Client: My target is a bacterial PTS EIIA type-2 domain-containing protein: MNSDTTTSAPNRRHSSRNGDSETPDIGARKSGTSCATRYGKCMADNVMTRCVRGNHSLRYAAVHRGASAVRLREFFSEDGINLDLASTTKDEVLKELVGLLKLDEKSEQTLVKMLKRRETLGSTGIGQNIAIPHCRALAVNRLRVAFGRKLQGIDFNAIDGKPVHYFFLIVAPPLEVSNQYLPVLGKIAQFAKEADVPEKLAKLGSPKEFLKLLEDKNI

My starting design is a 91-residue minibinder: MESLFQKAYRRLRSELAGLRRLQKRLSPEARREFEEAERFIRREFREFAAKRAASPEPSPEQEKEELKSLERVMEYIDYIYSLFLKAWVAS

How does it sit?

Consultant: All structures and outcomes here are computed, not measured. The binder's helix 3 runs along the target, with Glu71 and Glu75 forming salt bridges to target Arg117, Asp78 against target His134, and Tyr81, Leu85 and Trp88 following the target from Tyr181 to Gln190. Helix 1 meets target Pro174 and Leu175, and its Glu15 pairs with target Arg136.

Client: What does R21Y/E33K do?

Consultant: The predicted effect is positive, making this mutant the incumbent. Neither position has a steady target contact before or after, so although the pose shifts, contacts don't explain the gain.

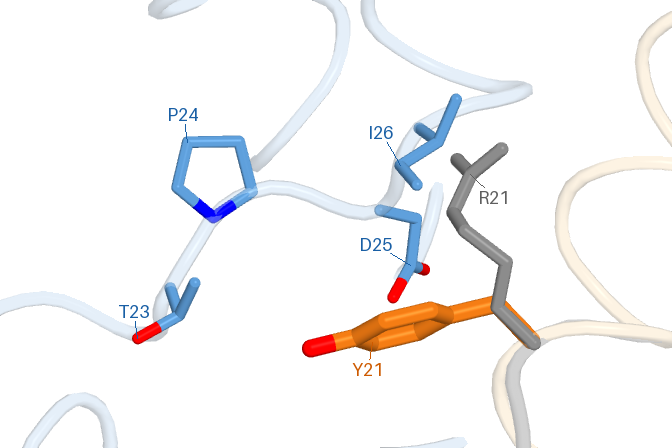
R21Y is shown with target Thr23 to Ile26, the old side chain gray, the new one orange and target residues blue. The close-ups each come from a single predicted structure, whose polar contacts are dashed; a bond that most other predictions lack is treated as absent in the text.

Client: And S14H/E75Y on top of that?

Consultant: The modelled interaction gets weaker. Binder His14 gains contact with target Tyr39. Binder Tyr75 lies against target Arg117, Arg118 and Leu121 and hydrogen-bonds to the Arg117 backbone, but this may not compensate for losing glutamate's salt bridge.

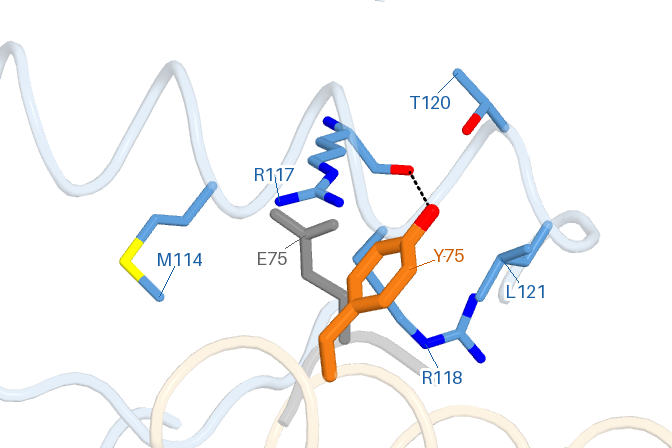
E75Y is shown with target Arg117, Arg118 and Leu121.

Client: What about L22A/Y76R?

Consultant: The prediction is essentially unchanged, so the incumbent stays. Binder position 22 has no steady contact either way, and Arg76 rests against target Leu121 as tyrosine does, perhaps using its hydrocarbon stem.

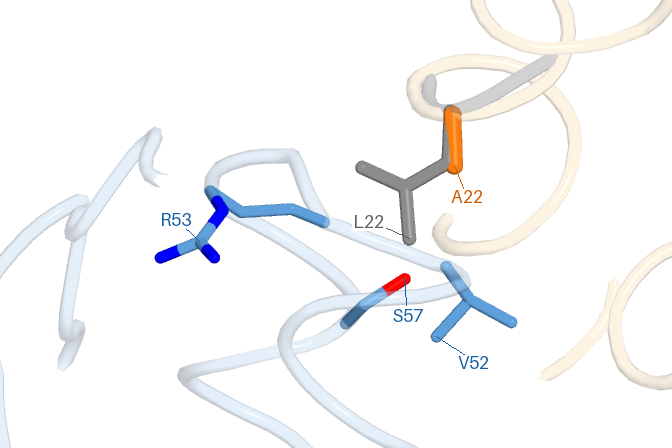
L22A appears with target Val52, Arg53 and Ser57.

Client: And L22A/L85V?

Consultant: This mutant is favored by the calculation and becomes the incumbent. The binder adopts a different pose, in which its Ala22 meets target Tyr60 and its Val85 retains contact with target Leu185. Smaller side chains may permit the new seating, but neither edit is isolated.

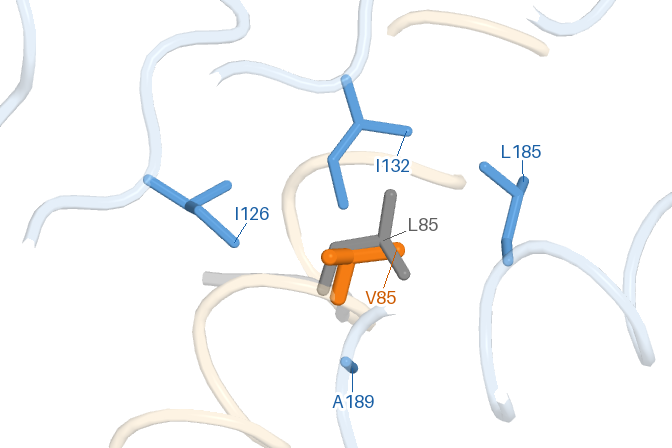
L85V appears with target Ile126, Ile132, Leu185 and Ala189.

Client: How does A8K/Y81M fare?

Consultant: It is expected to reduce affinity greatly. Binder Lys8 reaches target Leu138, Pro174 and Leu175, where alanine only grazes the latter two. Binder Met81 keeps tyrosine's hydrophobic neighbors but loses its hydrogen bond to target Arg136. Either that loss or a charge amid nonpolar groups could be responsible.

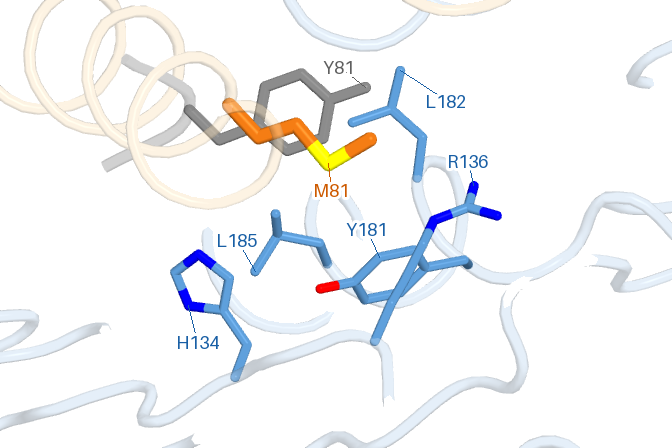
Y81M is shown with target Arg136, Tyr181, Leu182 and Leu185.

Client: What happens with R11V/E75K?

Consultant: The modelled interaction gets much weaker. Binder Val11 still touches target Leu175, but lacks arginine's hydrogen bonds to target Asn179 and the Glu176 backbone. Binder Lys75 replaces the salt bridge to target Arg117 with a like charge. These costs probably outweigh any relief from removing binder Arg11's charge near target Arg136.

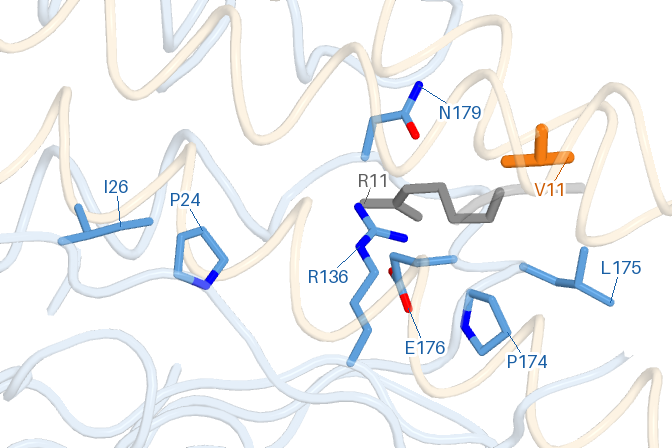
R11V is shown with target Arg136, Leu175, Glu176 and Asn179.

Client: And R10V/V89K?

Consultant: The predicted effect is strongly negative. Binder position 10 has no steady contact in either form. Binder Val89 sits against target Ala189 and Lys193, whereas Lys89 moves to target Ile126 and hydrogen-bonds to Gln128. Repulsion from target Lys193 may contribute.

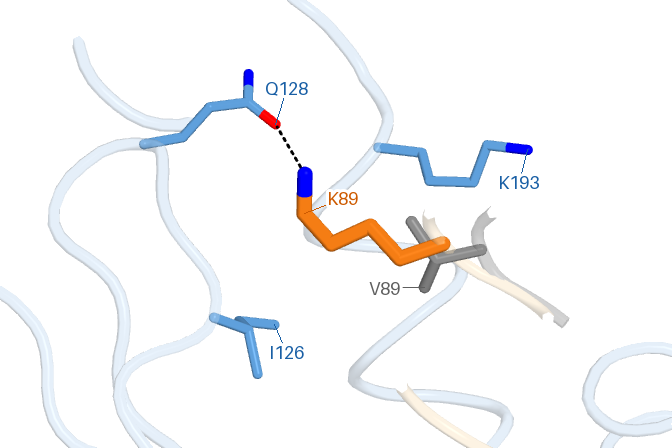
V89K appears with target Ile126, Gln128 and Lys193.

Client: What does D78G/W88F do?

Consultant: It is expected to enhance affinity, and both edits join the incumbent. Binder Gly78 gives up aspartate's hydrogen bonds to target Arg136 and Tyr181, but keeps a backbone bond to target His134 and adds one to Arg118. Binder Phe88 loses tryptophan's hydrogen bonds to target Tyr60 and His64 and settles against Ala189, Gln190 and Lys193. Reduced bulk may let helix 3 fit more closely, though the edits' contributions can't be separated.

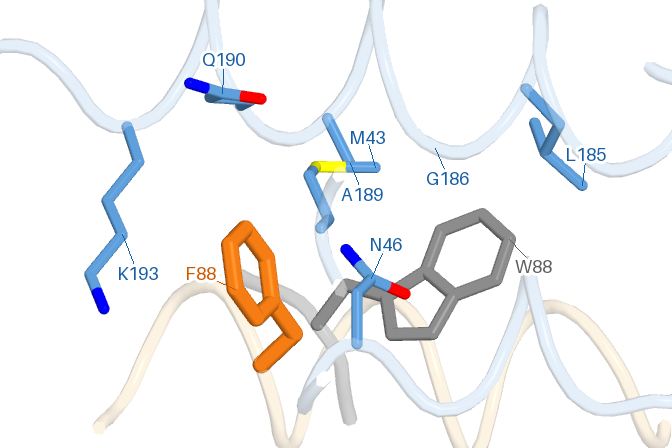
W88F appears with target Ala189, Gln190 and Lys193.

Client: How about L4Y/Y21R?

Consultant: The calculation is indifferent, so neither is kept. Both original residues only brush the target. Binder Tyr4 now meets target Leu138, Pro174 and Leu175, and binder Arg21 hydrogen-bonds to target Asn46. Added contacts need not bring a predicted gain.

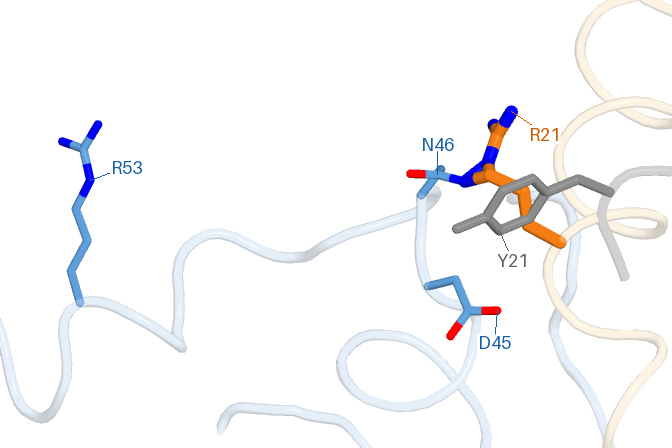
Y21R is shown with target Asp45, Asn46 and Arg53.

Client: And L19K/L70A?

Consultant: This pair is heavily disfavored by the calculation. Binder Leu19's contact with target Cys51 disappears, as does binder Leu70's light touch on target Leu138. Those losses seem small for such an effect; the leucines may also support the binder's own fold.

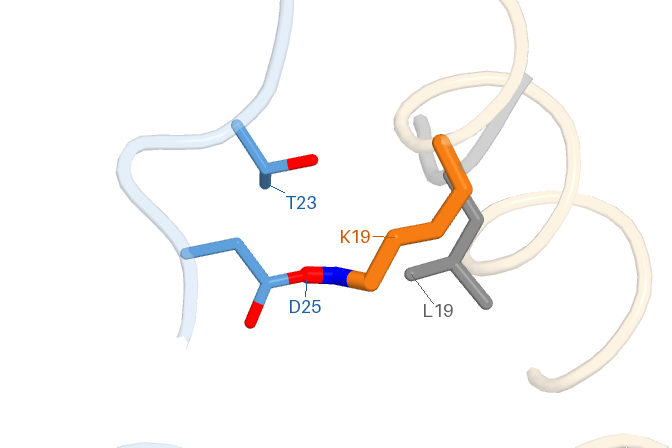
L19K is shown with target Thr23 and Asp25.

Client: What comes of S14E/E71D?

Consultant: The predicted effect is neutral, and the incumbent stands. Binder position 14 still has no steady partner, while Asp71 preserves both glutamate's charge and its contact with target Met114.

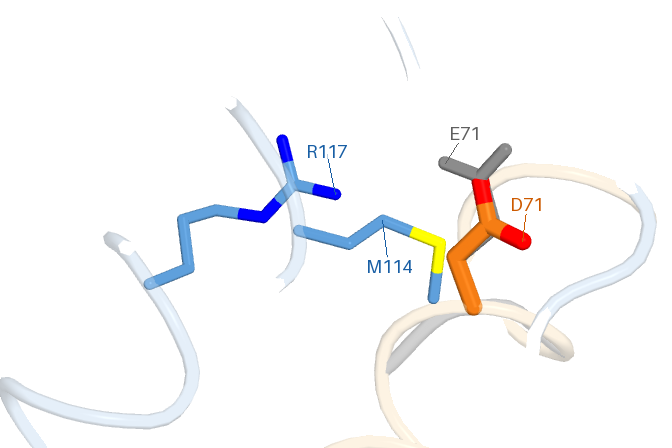
E71D appears with target Met114 and Arg117.

Client: And S14G/G18Y?

Consultant: Expected affinity stays about level, so these aren't carried forward. Binder Gly14 newly grazes target Thr23 and Pro24. Binder Tyr18 exchanges glycine's faint contact with target Cys51 for a place against target Leu182, without evident benefit.

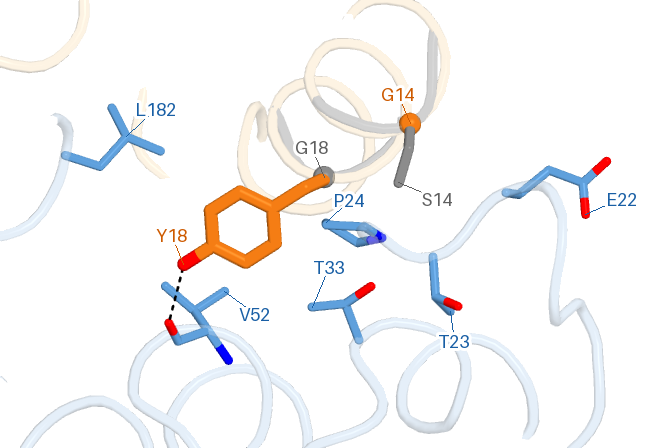
S14G/G18Y appears with target Thr23, Pro24, Val52 and Leu182.

Client: What about G18E/V85I?

Consultant: The modelled interaction holds steady, leaving the incumbent in place. Binder Glu18 loses the faint touch on target Cys51. Binder Ile85 meets target Leu185 just as valine does, suggesting room for either branched side chain.

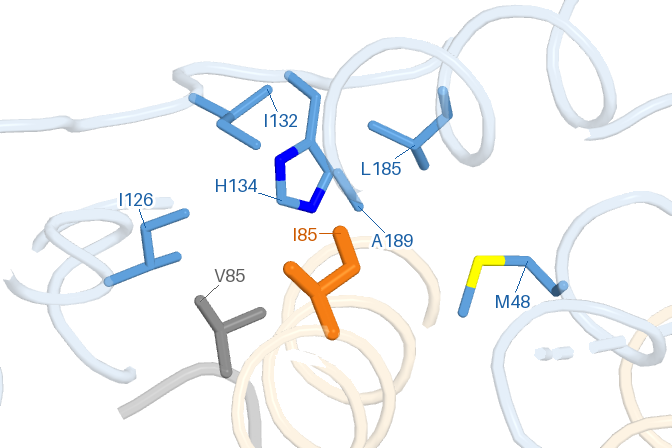
V85I is shown with target Ile126, Ile132, Leu185 and Ala189.

Client: How does E75P/F84M do?

Consultant: A large reduction in affinity is expected. Binder Pro75 stays beside target Met114, Arg117 and Arg118, but loses the salt bridge and may distort helix 3. Binder Met84 also lacks phenylalanine's contact with target Val47.

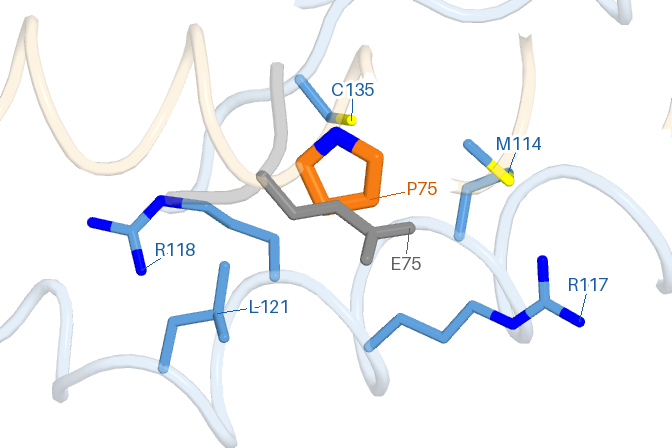
E75P is shown with target Met114, Arg117 and Arg118.

Client: And E71W/K86S?

Consultant: It is strongly disfavored by the calculation. The mutant can't be placed reliably, so its contacts are unknown. In the incumbent, Glu71 touches target Met114, while Lys86 meets target Ile159 and hydrogen-bonds to the backbone of target Ser123. Added bulk at one site or lost reach at the other could matter.

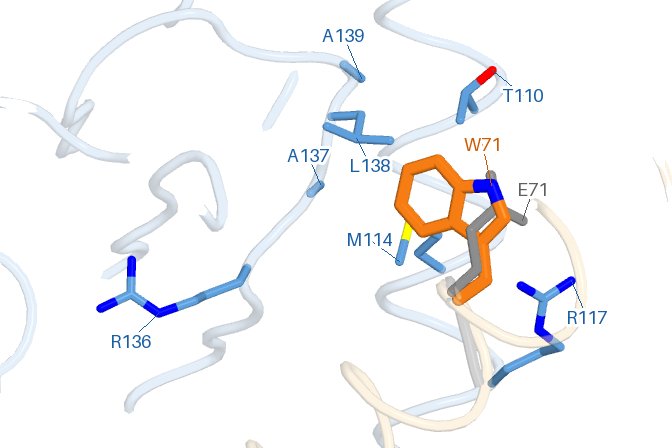
E71W is overlaid on the incumbent's pose, with target Met114, Arg117 and Leu138.

Client: Which design comes out best overall?

Consultant: The one carrying R21Y/L22A/E33K/D78G/L85V/W88F. Its modelled interaction is much stronger than the start's, and its interface is confidently predicted. Its sequence is: MESLFQKAYRRLRSELAGLRYAQKRLSPEARRKFEEAERFIRREFREFAAKRAASPEPSPEQEKEELKSLERVMEYIGYIYSLFVKAFVAS

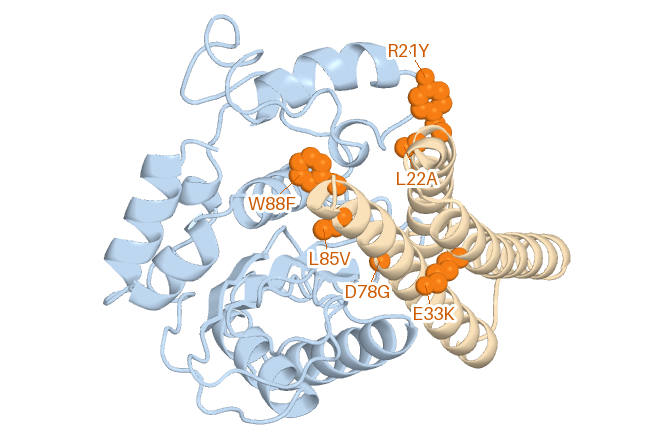
The final complex shows the target in pale blue and the binder in pale orange, with side chains that differ from the start as orange spheres.

Client: So what does this target want from a binder?

Consultant: The predictions favor an interface carried by helix 3, with an acid at binder position 75 facing target Arg117. They favor glycine at 78 beside target His134 together with phenylalanine at 88 near target Ala189, and valine or isoleucine at 85 against target Leu185. The best design also keeps Met74, Tyr79, Tyr81 and Phe84 for nonpolar contact, and Ser82 and Lys86 for hydrogen bonds. Either acid serves at binder position 71. On helix 1, Ala8, Arg11 and Leu12 cover target Pro174 and Leu175, Glu15 pairs with target Arg136, and Leu19 meets target Cys51.

In the binder, the predictions argue against replacing Glu75, putting lysine at 8, 19 or 89, or combining a bulky residue at 71 with a short one at 86. Because every mutant pairs two edits, these preferences for individual positions remain inferences.